# Tuning a minibinder against spore coat protein E

The target is spore coat protein E from *Brockia lithotrophica*, and the starting design is a 70-residue minibinder. Every structure and binding outcome here comes from computation, not measurement.

Target sequence: MESLEGKRILFREILTKAVVGRGRKYVQNSHRITPEHTPTGVLGLWVIGHVFSGRRVDDAVEVEGSYEVNAWYAYDNNTKTDVAKATLTYRARIPLGYLDPDRVEDLLMVRVSQLEAPHAVEARVVDGEIAMTVAMELEAELVGETRLCVVVAPDACAFPGEKEKKDPVEDDLFADELD

Starting binder: MLFYFVFIEDEEQIKNLLKLLSKEKTIDLIKKMFEESGGEIEVDFNGKEEILNAEEFMLKIKSFLKNLLQ

The predicted pose of the binder on its target:
């Protein structure tokens, strides 16, 4: 608003709900599992059952999660096969690279979503165990209130013919003069 | 949801894997894998991603391994 001397107000500050924080992170977790039989090779690996949640800590979101890894492996000199299953947990920290300086700190909601689901990017036999790397990409958001300065468009929402709802002697908020 | 397939270049190991894929226990394990994943799995073959059901998966892996032996 710039109406100190003779001009109409063109701006208005509003309080609105918005995404006030955002960050993304490519996460890699290393795990080892010990299968029932001594493996002689890993044939394949897949990850299911991803459960995760986040909480804000300073200018980041800390994520705790779990998933089930399933390793298809060979044993007994590659003459037999089985699947080794394990539920594994992890922690990750997603820095909020965007953080609105005008945000209201009260009642911020934390949201975490996956941009890429957990998946294996490496698996091998090491010392009678199956070693793996699980990768994913997570996005964290903060949702809450912030202040924005917007341009006011008087009469932009009026229907044709509604302009004269007032008595001629009554003034609107900005009824001084026009440029 | 994405199946990570570990590629093997050793000819003897490829032959052993082909024998394993014909065994009833292996077929049962693969069927369970697909049931737990909703009937279809995404597989990456040499940088090409495909969505396969259990029958397609078995045919594709056998064909891929046989081609490596030639």
């Amino acid at each position: 608003m710039e109406s100190l001397e003779g001009k109409r107000i063109l701006f208005r500050e509003i309080l609105t709900k918005a995404v006030v924080g955002r960050g993304r992170k490519y996460v890699q977790n290393s795990h080892r599992i010990t299968p029932e039989h001594t493996p002689t090779g890993v044939l394949g690996l897949w990850v299911i059952g991803h459960v995760f949640s986040g909480r804000r800590v300073d200018d980041a979101v800390e994520v705790e999660g779990s998933y089930e890894v399933n390793a298809w492996y060979a044993y007994d000199n590659n003459t037999k096969t089985d699947v080794a299953k394990a539920t594994l947990t992890y922690r990750a920290r997603i820095p909020l690279g965007y953080l609105d300086p005008d945000r209201v700190e009260d009642l911020l909601m934390v949201r975490v979503s996956q941009l890429e689901a957990p998946h294996a990017v490496e698996a091998r036999v090491v010392d009678g165990e199956i070693a793996m790397t699980v990768a994913m990409e997570l996005e964290a958001e903060l949702v809450g209130e912030t202040r924005l300065c917007v341009v006011v468009a008087p009469d932009a929402c009026a229907f044709p013919g509604e302009k004269e709802k007032k008595d001629p002697v009554e003034d609107d908020l900005f009824a001084d003069e026009l440029d | 949801m994405l199946f990570y397939f570990v590629f093997i270049e050793d000819e003897e190991q490829i032959k052993n894997l082909l024998k394993l894929l014909s065994k009833e226990k292996t077929i049962d394990l693969i069927k369970k894998m697909f049931e737990e994943s909703g009937g279809e799995i995404e597989v990456d073959f040499n940088g090409k991603e495909e969505i396969l059901n259990a029958e397609e998966f078995m045919l594709k892996i056998k064909s891929f391994l046989k081609n490596l032996l030639q």

The binder sits against a surface made mostly of strands. In its N-terminal loop, Y4 and V6 form backbone hydrogen bonds with target L45 and L43. Helix 1 reaches target L43, W72, T79 and K80, while helix 2 covers target W46, W72 and T81 to V83. Binder E36 forms a salt bridge with target K85, close to the negatively charged target E68.

Each candidate adds mutations to the running best, initially this design.

## 1. F5Y and L29Y

Do F5Y and L29Y raise, lower or preserve binding?

Prediction: They lower it sharply.

Loop residue F5 only grazes target L43 and G44, while L29 in helix 2 rests against target T81, D82 and V83. A bulky tyrosine may not fit at 29, but the candidate has no reliable pose to check this against. The starting design stays.

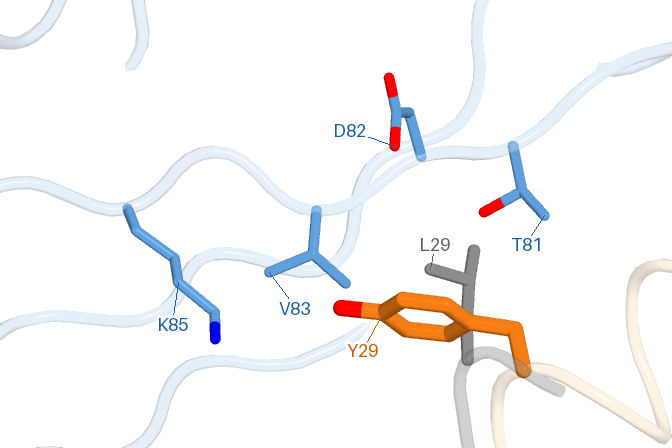
L29Y beside target T81, D82, V83 and K85, with the old side chain gray, the new one orange and target residues blue. These views use one predicted model apiece and draw its polar contacts as dashes; the description keeps to bonds found in a majority of the models.

## 2. Q13T and T26Y

Do Q13T and T26Y strengthen binding?

Prediction: No, binding gets weaker.

Q13 in helix 1 brushes target N78, and T26 in helix 2 sits against target T81. Replacing that small threonine with a ring could crowd the interface, though the modelled placement is too uncertain to tell. Neither mutation is kept.

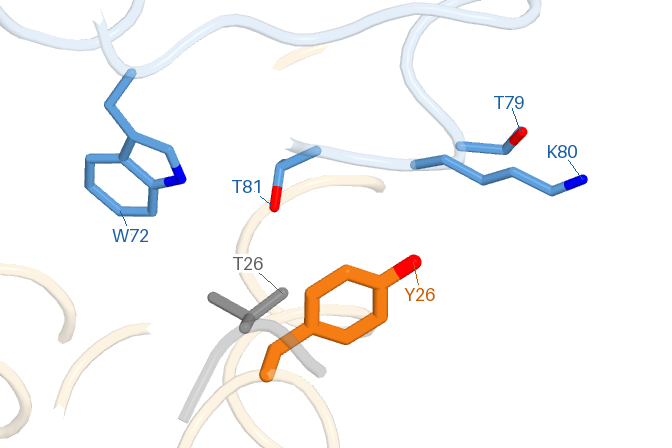
T26Y with target W72, T79, K80 and T81.

## 3. N16R and L17M

Is the N16R, L17M candidate a poorer binder than the running best?

Prediction: No, it is about equivalent.

In helix 1, N16 hardly reaches target N77 and N78, whereas the longer arginine hydrogen-bonds to N77 and lies against N78. Methionine preserves leucine's hydrophobic contact with target L43. The added contacts bring no clear benefit, and both mutations are dropped.

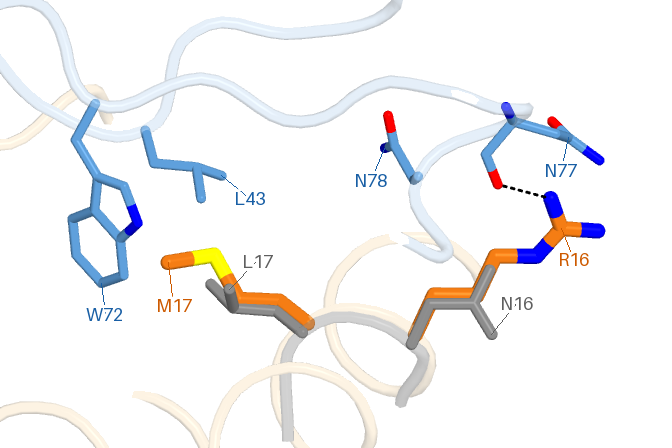
N16R and L17M with target L43, W72, N77 and N78.

## 4. L2K and I51F

Is binding preserved with L2K and I51F?

Prediction: Yes, essentially preserved.

Lysine at loop position 2 leans on target H119 as leucine does, plausibly through the hydrocarbon part of its side chain. Position 51, in the binder's second strand, makes no lasting target contact with either residue. The running best is unchanged.

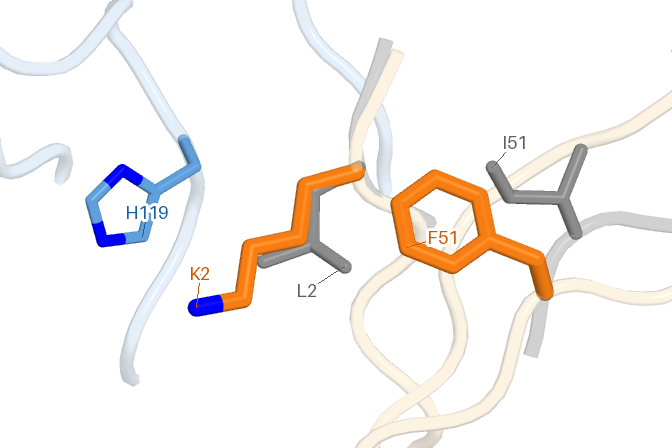
L2K and I51F, with target H119 drawn.

## 5. F3K and L29I

Do F3K and L29I strengthen the binder's hold on the target?

Prediction: Yes, by a large margin.

I29 keeps leucine's contacts with target T81, D82 and V83 and adds target W72, so its earlier branching may suit this patch. The loop also rearranges. F3 lies on target G44, W46 and W72, but K3 turns to target H119. Binder L2 moves to target W46, and Y4 gains target L43 and W72 while losing its backbone bond to target L45.

Neither mutation can take sole credit, and both enter the running best.

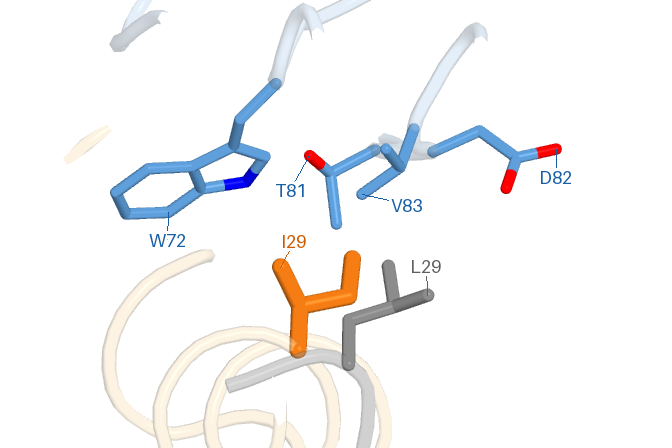
L29I with target W72, T81, D82 and V83.

## 6. L2K and K3L

Were the binder to carry L2K and K3L, how would it fare?

Prediction: Likely better than the running best.

The loop residues trade roles. Position 2 goes from target W46 to H119, and position 3 leaves H119 for target G44, L45 and W46. Binder M1 also reaches W46, and Y4 recovers its backbone bond to L45. Leucine at 3 probably suits this nonpolar stretch while letting the loop pair with the strand. Both mutations are carried forward.

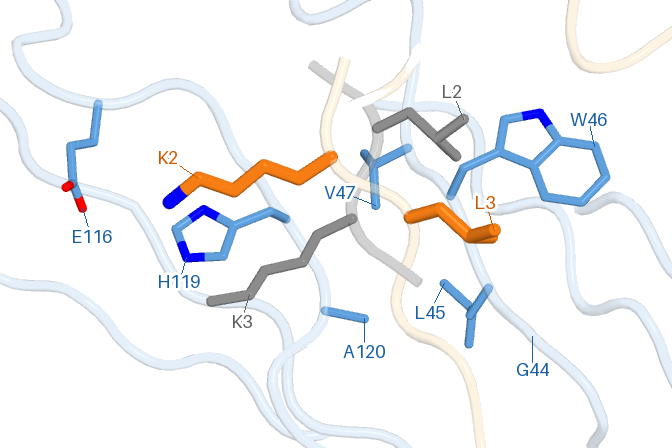
K3L and L2K with target G44, L45, W46 and H119.

## 7. Y4R and E36Q

Do Y4R and E36Q raise, lower or preserve binding?

Prediction: They lower it.

Y4 spreads across target A120 to A123 and pairs with target L45. Arginine replaces all this with a hydrogen bond to the backbone of target V121, and binder V6 loses its backbone bond to target L43.

In helix 2, Q36 keeps glutamate's contacts with target W46 and I48, but sheds both the K85 salt bridge and the like-charge approach to E68. The disrupted loop seems the likelier cause of the drop. Neither mutation is kept.

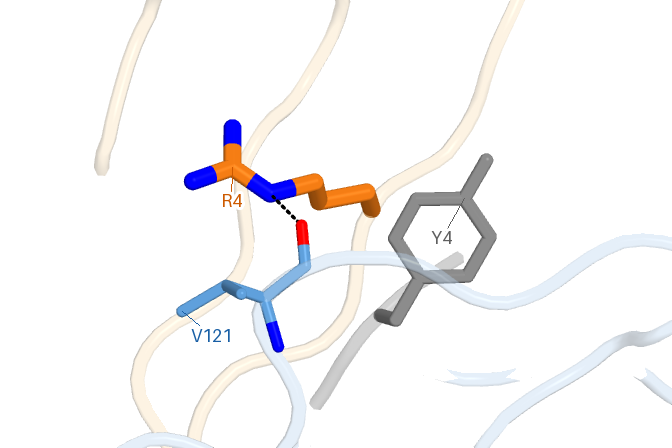
Y4R near target V121, with the old binder laid onto the new pose.

## 8. I8L and Q13I

Do I8L and Q13I strengthen binding?

Prediction: No, binding stays about the same.

Loop position 8 only skims target L43 with either side chain. I13 still touches target N78 but cannot make glutamine's hydrogen bond. Binder N16 and K23 also lose hydrogen bonds to the backbone of target N77 and T79, suggesting that these polar links are dispensable. The running best stays.

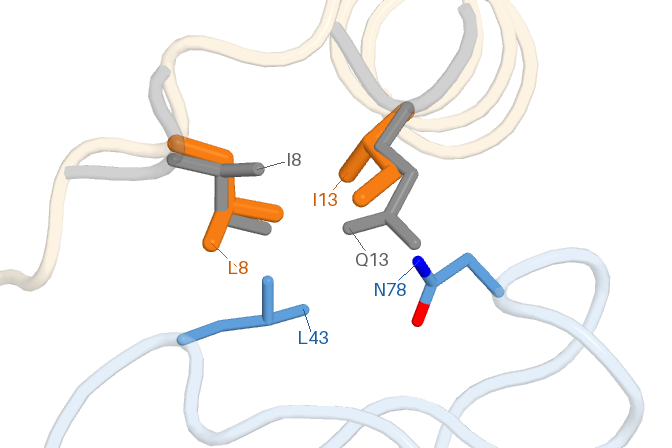
Q13I and I8L with target L43 and N78.

## 9. Y4F and L17Q

Is the Y4F, L17Q candidate a poorer binder than the running best?

Prediction: Yes, much poorer.

F4 lacks tyrosine's hydroxyl but retains its contacts with target L45 and A120 to A123. Q17 still meets target L43, now setting a polar amide against a hydrophobic side chain, and binder Q13 and N16 lose their contacts with target N78. That mismatch may be costly, although Y4F could contribute too. Both are discarded.

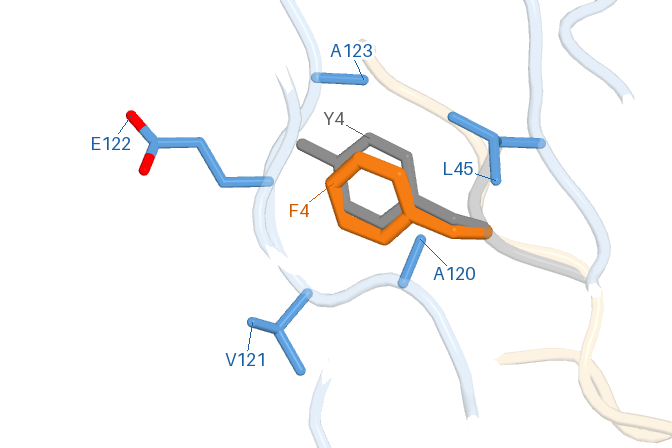
Y4F with target L45 and A120 to A123.

## 10. L17Y and E36Q

Is binding preserved with L17Y and E36Q?

Prediction: Preserved and improved.

Y17 keeps leucine's contact with target L43 and extends to target A74 and N78, covering more surface. Q36 still hydrogen-bonds to target W46 and touches I48, giving up the salt bridge to target K85 along with the likely repulsion from E68.

Either mutation could drive the gain, but the result supports blaming Y4R in candidate 7. Both join the running best.

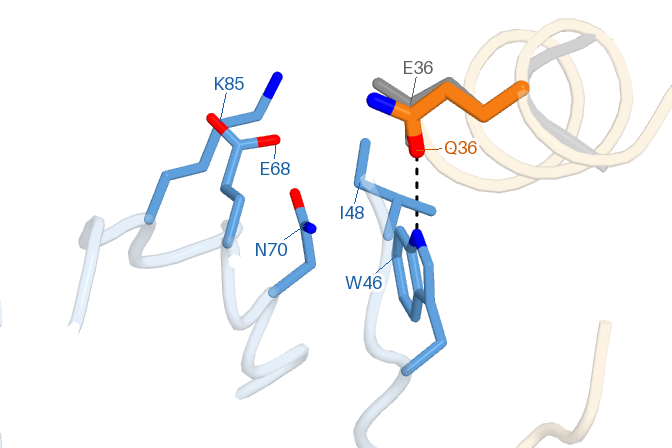
E36Q with target W46, I48, E68, N70 and K85.

## 11. I8P and L21M

Do I8P and L21M strengthen the binder's hold on the target?

Prediction: Yes, they strengthen it.

Position 8 has no persistent target contact before or after, though proline might stiffen the loop. In helix 1, M21 meets target W72 as leucine does, and its flexible, sulfur-bearing chain may fit the ring better. Binder L20 gains target L43, but other contacts fade, so the contacts alone don't explain the gain. Both mutations are kept.

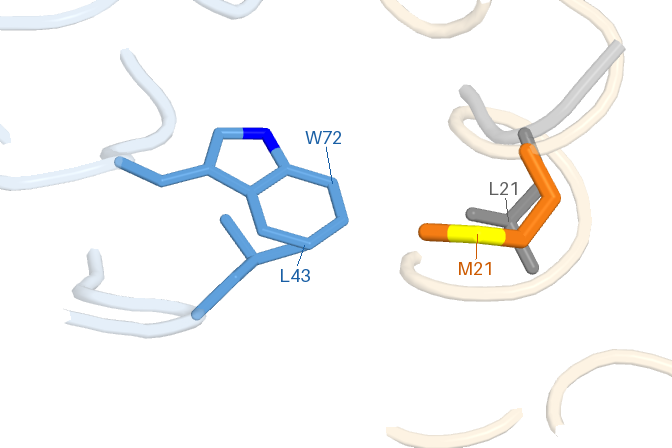
L21M with target L43 and W72.

## 12. K2S and N16Y

Were the binder to carry K2S and N16Y, how would it fare?

Prediction: Likely on par with the running best.

The short serine retains only a faint touch on target H119, where lysine makes a firm one. Tyrosine at 16 lies against target N78 just as asparagine does. Both positions appear tolerant, and neither mutation is adopted.

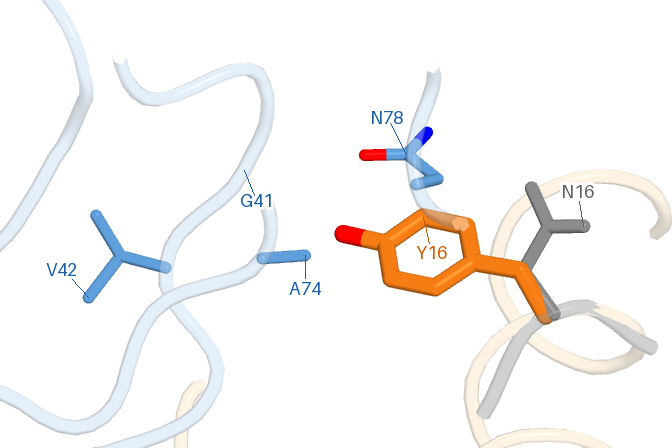
N16Y with target G41, V42, A74 and N78.

## 13. Y4F and M33F

Do Y4F and M33F raise, lower or preserve binding?

Prediction: They lower it.

F4 again keeps tyrosine's contacts. In helix 2, F33 meets target W46 as methionine does, but binder Q36 loses target I48 and L20 loses target T81. The rigid ring may nudge the helices. Y4F also features in candidate 9, so the hydroxyl may matter in a way the contacts don't show. The running best stays.

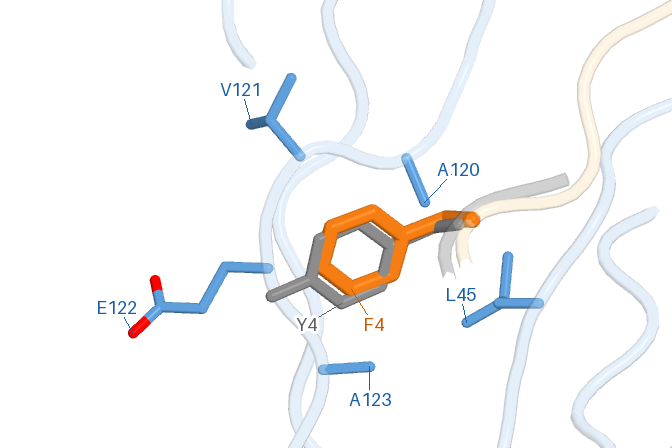
Y4F alongside target L45, A120, V121, E122 and A123.

## 14. K2H and L3P

Do K2H and L3P strengthen binding?

Prediction: No, binding gets weaker.

H2 loosens lysine's contact with target H119, and P3 keeps leucine's contact with target W46 but loses G44. Since serine is tolerated at 2, proline is the stronger suspect: it restricts the backbone just where the loop pairs with the target. Both are dropped.

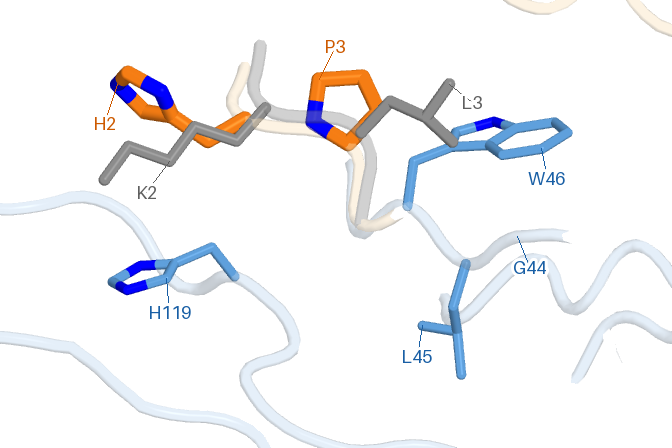
L3P and K2H with target G44, L45, W46 and H119.

## 15. F5L and L20I

Is the F5L, L20I candidate a poorer binder than the running best?

Prediction: No, it is roughly equivalent.

Loop position 5 still only grazes target L43 and G44. In helix 1, I20 keeps leucine's contacts with target T79 and T81 but loses L43 and K80. New hydrogen bonds from binder Q13 and N16 to target N78 and N77 may compensate. Neither mutation is kept.

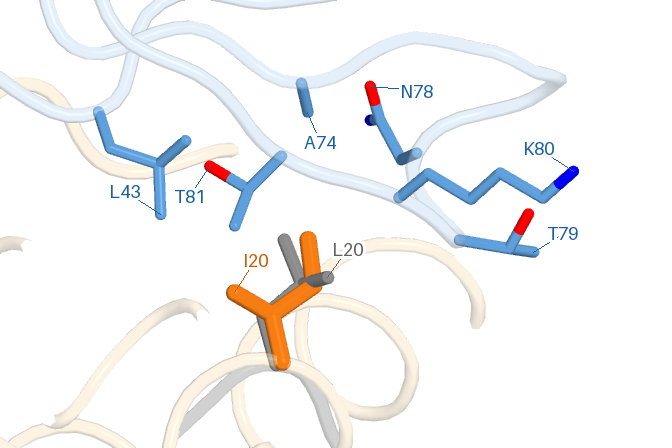
L20I with target L43, A74 and N78 to T81.

## What the predictions favor

The overall best is candidate 11, which differs from the start by L2K, F3L, I8P, L17Y, L21M, L29I and E36Q. It is predicted to bind far better, with a confidently modelled interface.

Final binder: MKLYFVFPEDEEQIKNYLKLMSKEKTIDIIKKMFEQSGGEIEVDFNGKEEILNAEEFMLKIKSFLKNLLQ

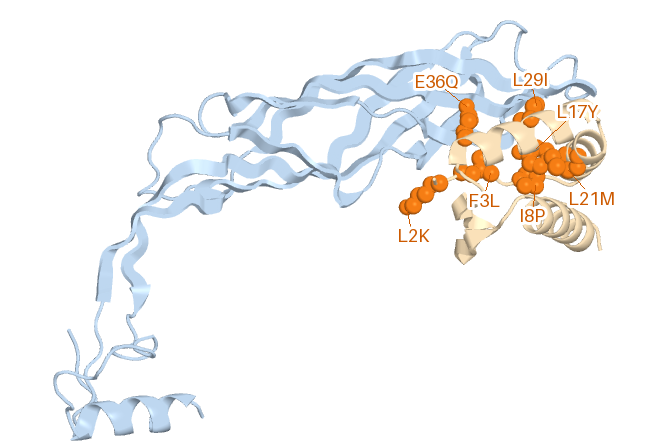
The final complex, with the target pale blue, the binder pale orange and side chains that differ from the start as orange spheres.

The predictions favor a loop that pairs with the backbone of target L43 and L45 through binder V6 and Y4. Leucine suits position 3, over target G44 and W46, and tyrosine suits position 4, across target A120 to A123.

On the helices, they favor tyrosine at 17 against target L43, where it also hydrogen-bonds to the backbone of target V42. Hydrophobic M21, I29 and I30 gather around target W72, while flexible M33 and neutral Q36 meet target W46. Binder positions 2, 13 and 16 look more forgiving, and extra hydrogen bonds to target N77 and N78 offer little.

Because mutations come in pairs, the warnings are inferences. The predictions argue against proline at 3, arginine or phenylalanine at 4, glutamine at 17, and bulky aromatic rings at 26, 29 and 33.